User: The target is an SprT-like domain-containing protein from Pseudomonadota.

Target sequence: MTEILKNIFKSQVDFEGVKNLDQFVQTFSQLYSIDLFKDGLDLILTKLKEKDLRFEVKIIKGWDTNLGCYLTEQNKVFNKIFGNFSTNLKKTIILRQMTCSLMAHEMAHALEFESGINLGEEFRQAIAYDMKGRSPEIITLKAEVQRLMVDALKAYPQHQFLSELFARYFELLSISRNVKSTGDFATSDVMSFFENTTKFISQIFNQQIQRKIDQKIAAHTLEITSQIKLEMPKQKFQERVESVQKKSQGSWSKGIKSNASWQAGWQKSQELEDKK

Starting minibinder sequence: LFDFDDDLDGDDLFDALVRAVRRRSGDPDEYEENIRKQQRFTERIKAEYAKKGRDVTVYPYYRP

Co-folded model of the target and the binder:
């Protein structure tokens, strides 16, 4: 698995300065211990293999309050059949540190964008119910919830709240004992406190990710299967192909079009900032 | 995590949470400074990519 990830990331991670691909792969691999994140991480790997998503590591010496971002760039793609251009988004995750917490945070943003799944009212109410008049009993978890989840509501424009809370929920999971051996609380402590948020992710969000993966099978199963077979262990490859083949039809290009609602949200963000 | 005021009648629960948090923050200058930091970070990244001839949309996520 590590060598397969190195081969994928060798071409999809740019380092500004000293290369540290081994640390990057190790950090990424640790996130797979978060069960709620596995389906999303698999989708992210698919997007990296399509070369529509990449990382850039900018390790900053000194002080900086902004640790990462997610950015997009429009590329025109010529359609040979119709003789015209279409627009595709190319995406970059910028990391200013190679930590599990920052990587989980920024990949959750990319996951939200790439899935095209609206967090919407269901997520909004789930997180509010989990936080309403409640405090974790574990002191260290209480401190991290204050720092991460409450800080989002103080630091961001209103239209960014749900996306930021979503990313910070996975960030909170990434600092648990199940991911970092030095963590002061377990992943189950986070999931138990955020019971409704966890249910939304496991029962709604991740299920829709699986449906989108299944929908991609019919268009390019043979080509994708050949590439995956060369890069993955045989047992894992066979289990993955069988799962996707049984459940869906789809096109890989539809993932790009499903980002429109997220882009519209960013456009409204710019308008709200200007009217301030 | 936060005590809401008793204004939960028919109101959006999430909006009530936000109001409680911001009321207890007590510092509108902190909020405005966080927005300015996001803008400066966005402009720095855009400028770096513009030097490479590339035009990007940045979704800045400020972290304290």
């Amino acid at each position: 698995m590590t060598e397969i990830l190195k081969n994928i990331f060798k071409s999809q991670v740019d380092f500004e300065g000293v290369k540290n691909l081994d640390q990057f792969v190790q950090t990424f691999s640790q996130l797979y211990s978060i069960d709620l994140f596995k389906d999303g991480l698999d989708l992210i790997l698919t997007k990296l293999k399509e070369k529509d998503l990449r990382f850039e590591v900018k390790i900053i010496k000194g002080w900086d309050t902004n640790l990462g971002c997610y950015l997009t760039e429009q590329n025109k793609v010529f359609n040979k059949i119709f003789g015209n251009f279409s627009t595709n988004l190319k995406k970059t995750i910028i990391l200013r540190q190679m930590t599990c917490s920052l990587m989980a945070h920024e990949m959750a943003h990319a996951l939200e964008f790439e899935s095209g799944i609206n967090l919407g009212e269901e997520f909004r109410q789930a997180i509010a119910y989990d936080m309403k008049g409640r405090s974790p009993e574990i002191i260290t978890l209480k401190a991290e919830v204050q720092r991460l989840m409450v800080d989002a509501l103080k630091a961001y424009p209103q239209h960014q709240f749900l996306s930021e809370l979503f990313a910070r929920y996975f960030e909170l999971l990434s600092i648990s004992r199940n991911v970092k051996s030095t963590g002061d609380f377990a992943t189950s402590d986070v999931m138990s406190f955020f019971e409704n948020t966890t249910k939304f992710i496991s029962q709604i969000f991740n299920q829709q990710i699986q449906r989108k993966i299944d929908q991609k099978i019919a268009a390019h199963t043979l080509e994708i299967t050949s590439q995956i077979k060369l890069e993955m262990p045989k047992q894992k490859f066979q289990e993955r192909v069988e799962s996707v083949q049984k459940k869906s039809q789809g096109s890989w290009s539809k993932g790009i079009k499903s980002n429109a609602s997220w882009q519209a949200g960013w456009q409204k963000s710019q308008e709200l900032e200007d009217k301030k | 995590l936060f005590d809401f005021d008793d204004d939960l009648d028919g109101d959006d629960l999430f909006d009530a949470l936000v109001r409680a948090v911001r009321r207890r923050s007590g510092d509108p200058d902190e909020y405005e400074e966080n927005i300015r930091k996001q803008q400066r970070f966005t402009e720095r990244i855009k400028a770096e990519y513009a030097k490479k001839g590339r035009d990007v949309t940045v979704y800045p996520y400020y972290r304290p």

Advisor: The structures and the effects on binding that follow all come from computation, not experiment.

User: In the first trial, what happens to affinity when L1Q/D12N/Y61I is introduced into the binder?

Advisor: Predicted affinity holds steady, so the starting design remains the incumbent. In the binder's opening loop, Q1 leaves target Q146 and V150, and uncharged N12 loses the salt bridge to target R124. On the binder's strand, I61 trades packing against target Y156 and E164 for N66.

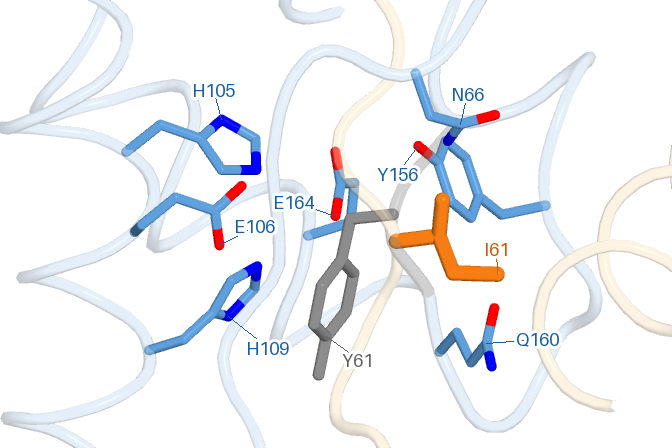
Y61I near target N66, Y156 and E164, with the old side chain gray, the new one orange and target residues blue. Dashes in these pictures mark polar contacts in a single prediction; the description keeps to bonds found in a majority of the models.

User: Does F4N/Y59V/Y62I make a better or a worse binder?

Advisor: Neither; the prediction stays comparable. Loop residue F4 only grazes the target to begin with. On the strand, V59 gives up the tyrosine's packing against target Y70, F113, W262 and W266, but V59 and I62 both keep their backbone hydrogen bonds, which may explain the tolerance.

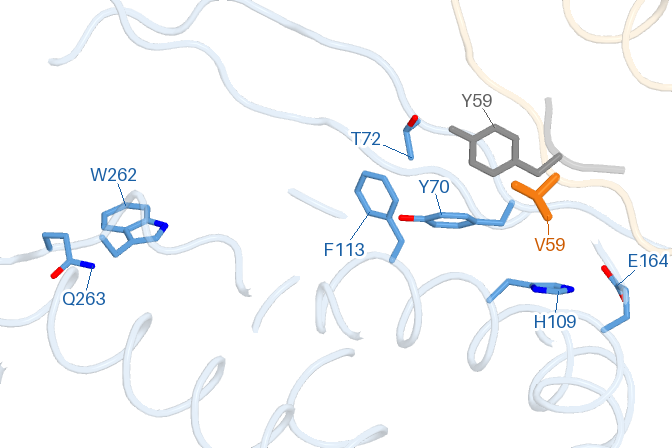
Y59V with target Y70, F113 and W262.

User: Is binding enhanced by the F14L/Q38H/Y49H variant?

Advisor: No, predicted binding is essentially unaltered. F14, in the binder's first helix, fills a largely hydrophobic target patch including I127, F161, L162 and L165; the smaller leucine reaches only R124 and F161. In the second helix, H38 adds contact with target P157, while H49 loses the hydrogen bond to target E56.

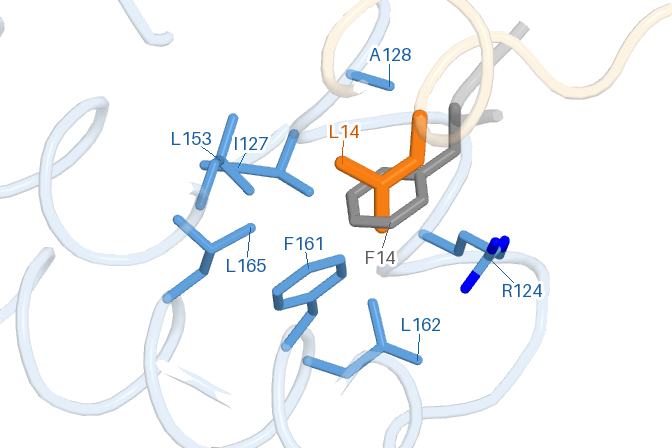
F14L with target R124, I127, F161, L162 and L165.

User: Is K37L/F41Y/E48Q a gain-of-affinity combination?

Advisor: No, computed affinity is unchanged. All three lie in the second helix, where position 37 hardly meets the target. Y41 keeps target N66 but loses G68, C69 and R96. Q48 gives up a salt bridge to target K58 but also removes a like charge near target E16, so those effects may cancel.

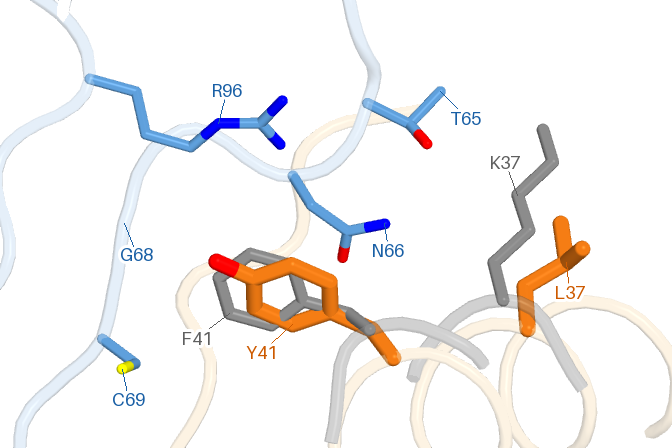
F41Y and K37L with target T65, N66, C69 and R96.

User: What happens to affinity with L13Y/V56P/Y62F?

Advisor: It is predicted to hold steady. Y13, in the first helix, keeps target A128 but loses Y129 and K132. On the strand, P56 packs against target L71 and E73 as valine does. F62 preserves the tyrosine's contacts and adds target N66, suggesting the hydroxyl is dispensable.

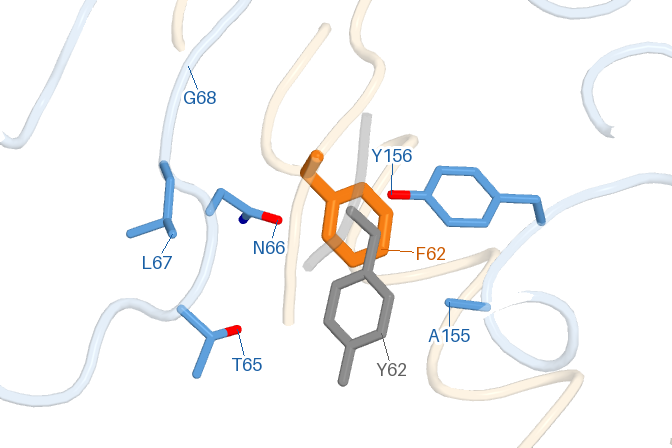
Y62F with target N66, A155 and Y156.

User: Does L1I leave the binder better or worse?

Advisor: Neither, as modelled. The terminal residue stays against target V150, loses Q146 and gains a backbone hydrogen bond to R134. A loose chain end can plausibly rearrange at little cost or benefit.

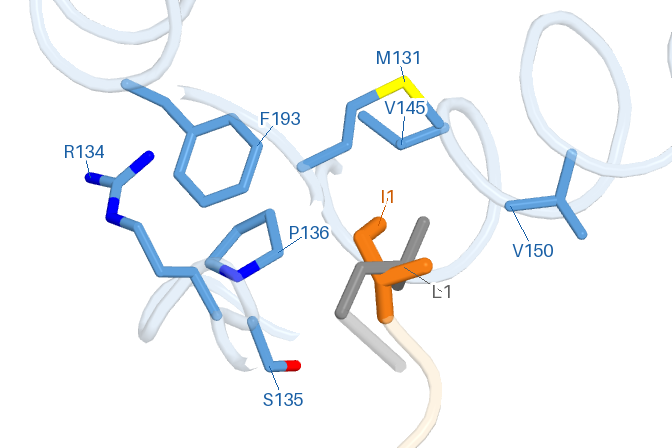
L1I with target R134 and V150.

User: Does L1Y/Y49Q/R63K enhance binding?

Advisor: No, expected binding is much the same. Y1 finds no lasting contact, and Q49 keeps target L71 but loses E56 and I94. In the binder's tail, K63 reproduces the arginine's salt bridge to target E171 and backbone hydrogen bond to T65, as suits another long, positive side chain.

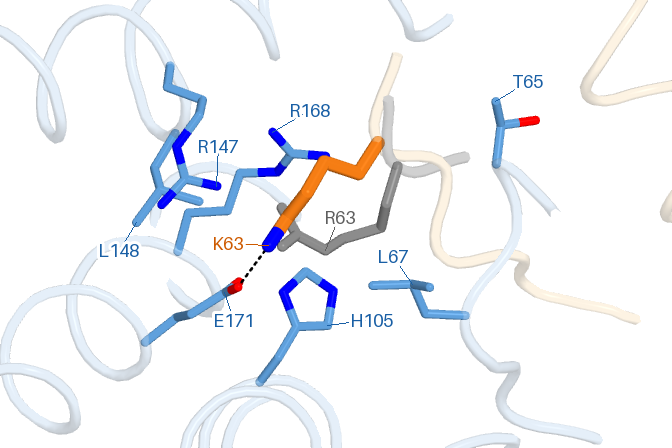
R63K with target T65, R147 and E171.

User: Is L1E/L13V/F14Y a gain-of-affinity combination?

Advisor: No, predicted affinity is unchanged, although the pose shifts. E1 only brushes the target, and V13 retains just target A128. Y14 stays against target R124, F161 and L162 and hydrogen-bonds to the backbone of Q158. The starting design is still the incumbent.

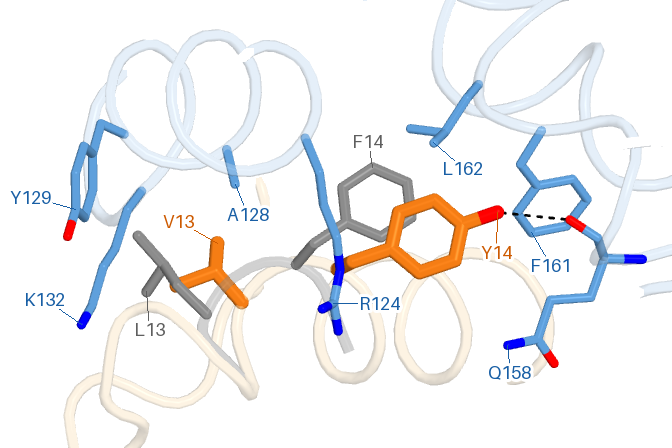
F14Y and L13V with target R124, A128, Q158 and F161.

User: What happens to affinity when Y59K is introduced?

Advisor: Predicted affinity rises sharply, and this becomes the incumbent. K59 keeps the strand's backbone hydrogen bond to target Y70, but packs against H109 in place of Y70, F113, W262 and W266. Elsewhere, binder V18, Y31 and N34 gain contacts with target L153 and K154. Removing the ring may let the binder settle differently, but valine brought no gain in the second trial's combination, so the contacts do not fully explain the jump.

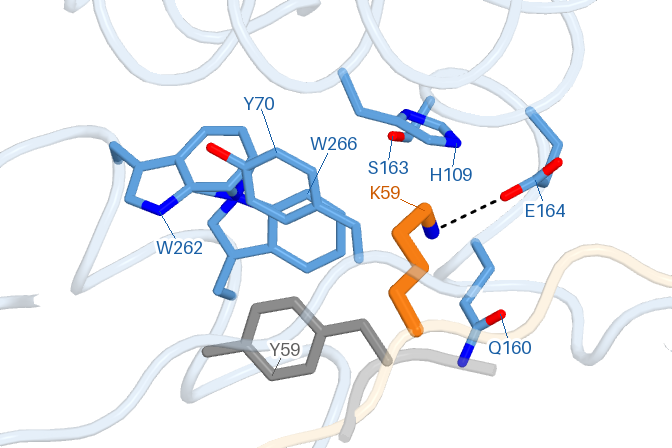
Y59K with target Y70, H109, W262 and W266.

User: Does F41S/P60D/R63Q make that binder better or worse?

Advisor: Worse, by prediction, so the incumbent stays. Small, polar S41 replaces packing against target N66, C69 and R96 with a hydrogen bond to N66, which D60 on the strand also bonds. Q63 keeps its backbone bond to target T65 but loses the E171 salt bridge. Any of the three mutations could be responsible.

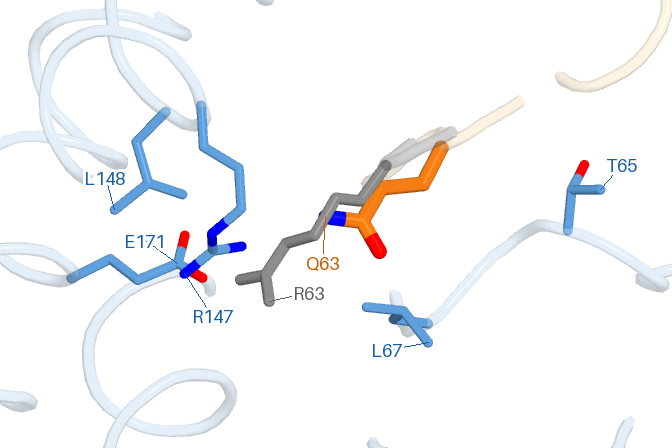
R63Q with target T65, L67 and E171.

User: Is binding enhanced by R63A alone?

Advisor: No, predicted binding is diminished, and the mutation is dropped. Alanine loses both the salt bridge to target E171 and the backbone bond to T65, and the pose shifts. Since lysine was tolerated and the glutamine combination was not, a long, positive side chain probably helps anchor the tail.

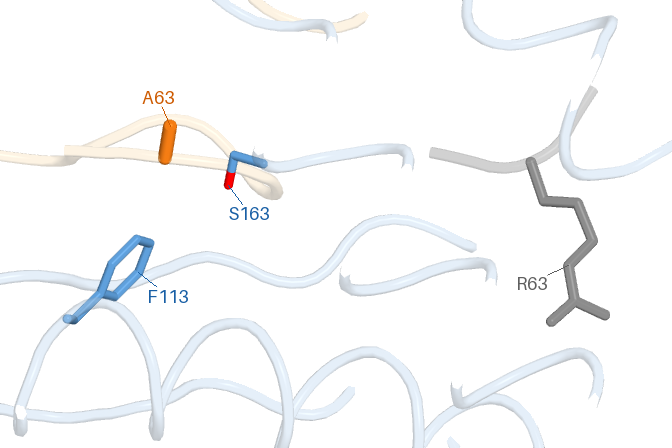
R63A with target F113 and S163, the old binder laid onto the new pose.

User: Is L13E/F14Y/Q38N a gain-of-affinity combination?

Advisor: Yes, predicted affinity improves, and all three join the incumbent. E13 still packs against target A128 and Y129 and adds salt bridges to K132 and R134, a good match for that positive edge. Y14 retains most of the phenylalanine's patch, losing target I127 and L165. N38 keeps the hydrogen bond to target A155's backbone and adds one to N66. The new polar contacts are a plausible cause, but no mutation is isolated.

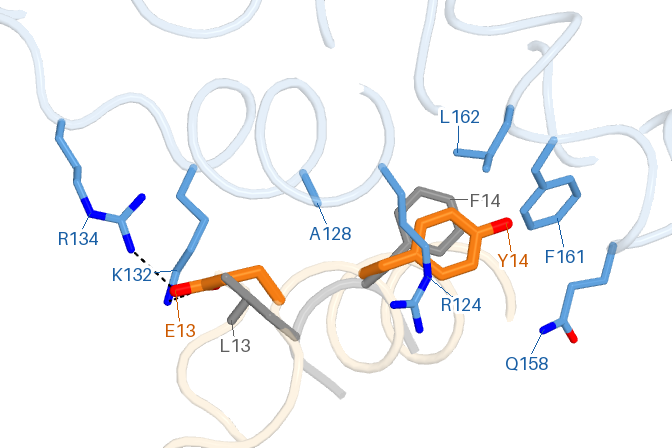
F14Y and L13E with target R124, K132, R134 and F161.

User: What happens to affinity with Y31R/R40A/Y49W?

Advisor: Computed affinity rises, making this the incumbent. In the second helix, Y31 packs against target K154 and bonds to the backbone of Y156; R31 bonds to the backbones of L153, K154 and Y156. Arginine's several donors suit the carbonyls exposed at the end of a target helix. A40 removes a side chain that only skims the target, and W49 trades the hydrogen bond to target E56 for packing against E73, keeping L71. The credit cannot be divided among them.

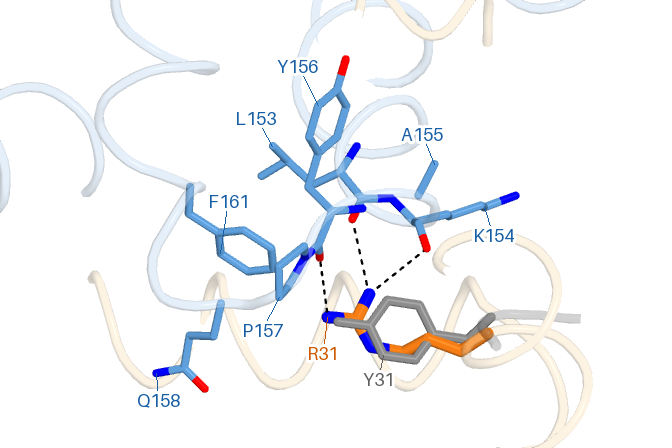
Y31R with target L153, K154 and Y156.

User: Does Y61D give a better or a worse binder?

Advisor: Neither; it is modelled as comparable, and Y61 stays. In the incumbent, this tyrosine packs against target L67, G68, L102 and H105 and hydrogen-bonds to R168 and E171. Aspartate loses L102, R168 and E171 and sits near negatively charged target E106. It keeps hydrogen bonds along target N66, L67 and G68, which may matter more than the ring.

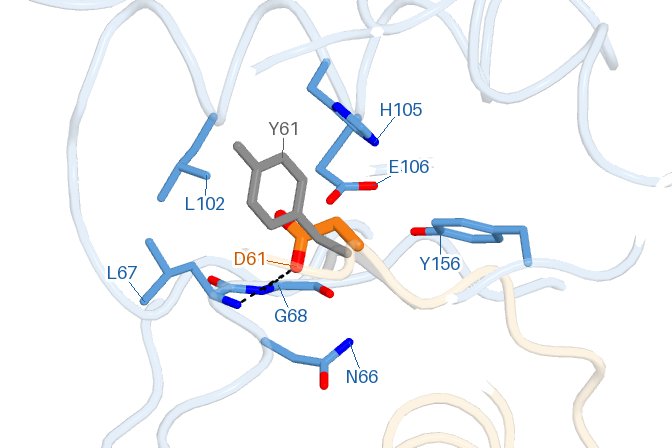
Y61D with target N66, L67, G68, H105 and E106.

User: Is binding enhanced by I35L?

Advisor: No, it is predicted to be essentially unaltered, and I35 stays. From the second helix, both isomers cover target A155, Y156 and P157, so branching seems unimportant here.

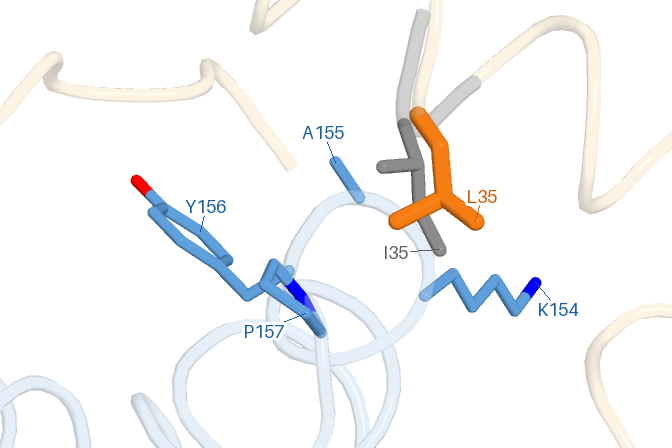
I35L with target A155, Y156 and P157.

User: Is L1F a gain-of-affinity mutation?

Advisor: No, expected affinity is unchanged, and L1 stays. The contact simply moves from target A143 to K142. As with every other residue tried at this terminus, no preference emerges.

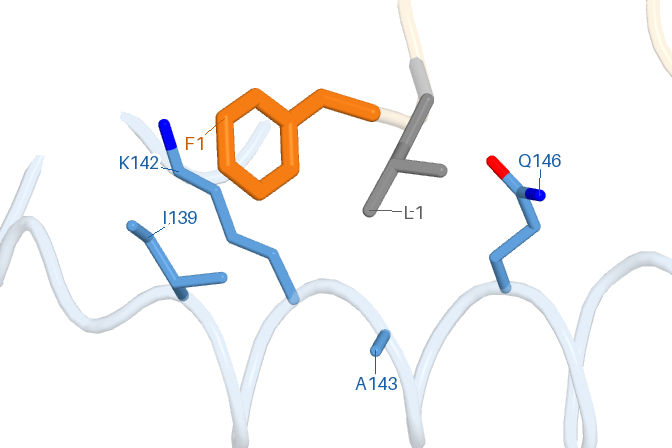
L1F with target K142 and A143.

User: What happens to affinity with F4L/F41L/Y61W?

Advisor: Predicted affinity falls, so the incumbent stands. L4 loses target M131, and L41 loses target G68, C69 and R96. The bulkier W61 keeps most of its packing but swaps hydrogen bonds to target R168 and E171 for one to H105. Binder N38 also loses its bond to target N66. Both combinations that remove the ring at position 41 fare worse, which is suggestive, though neither isolates it.

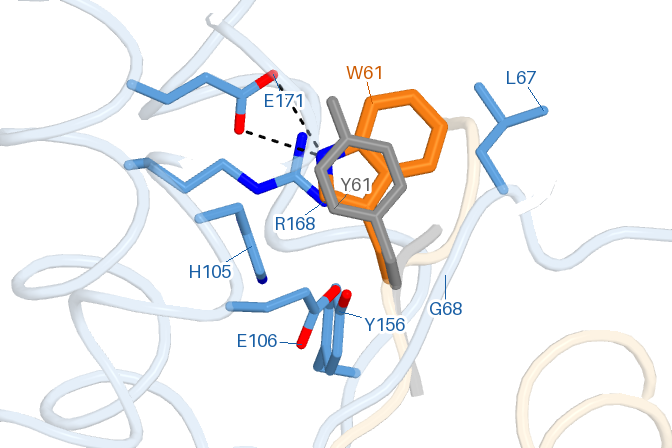
Y61W with target L67, H105, R168 and E171.

User: Does K59I make the binder better or worse?

Advisor: Neither; the prediction is comparable, and K59 stays. Isoleucine loses the incumbent's hydrogen bond to target S163 but keeps the backbone bond to Y70 and packing against Y70 and H109. The positive charge therefore appears unnecessary in this design.

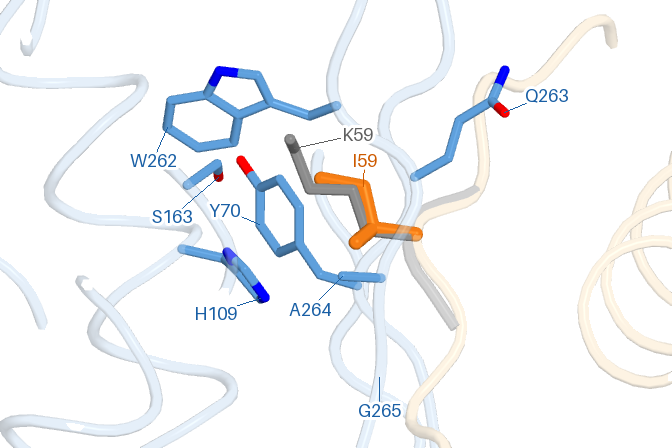
K59I with target Y70, H109 and S163.

User: Which design is best overall?

Advisor: The incumbent carrying L13E/F14Y/Y31R/Q38N/R40A/Y49W/Y59K. It is predicted to bind far better than the start, and its modelled interface is confident.

Final sequence: LFDFDDDLDGDDEYDALVRAVRRRSGDPDEREENIRKNQAFTERIKAEWAKKGRDVTVKPYYRP

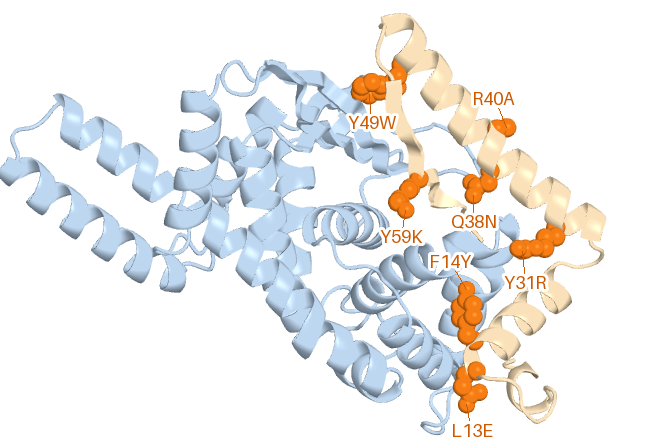
The whole final complex, with the target pale blue, the binder pale orange and side chains that differ from the start as orange spheres.

User: What does this target want from a binder?

Advisor: The predictions favor a strand that pairs with the target's backbone, with binder positions 57, 59 and 61 meeting target T72, Y70 and G68. Position 59 gives the largest single gain: lysine or isoleucine against target H109 is favored, and tyrosine is best avoided. Position 61 accepts tyrosine or aspartate, and 62 tolerates several hydrophobic side chains against target Y156. At 63 they favor arginine or lysine and disfavor alanine, although in the final model R63 packs against target W63, T65 and L67 rather than bridging to E171.

In the first helix, the favored design places acidic E13 by target K132 and R134, D12 and D15 by target R124, and hydrophobic side chains at 14, 18 and 21 against target F161. In the second, it has R31 bonding to the target backbone around K154, isoleucine or leucine at 35, N38 reaching target N66, and W49 against target L71. E13, Y14, R31, N38 and W49 arrive in groups, so their individual worth is uncertain.

More tentatively, the predictions favor keeping a ring at 41 and avoiding the combinations containing P60D or Y61W. Position 1 shows no predicted benefit from any mutation tried.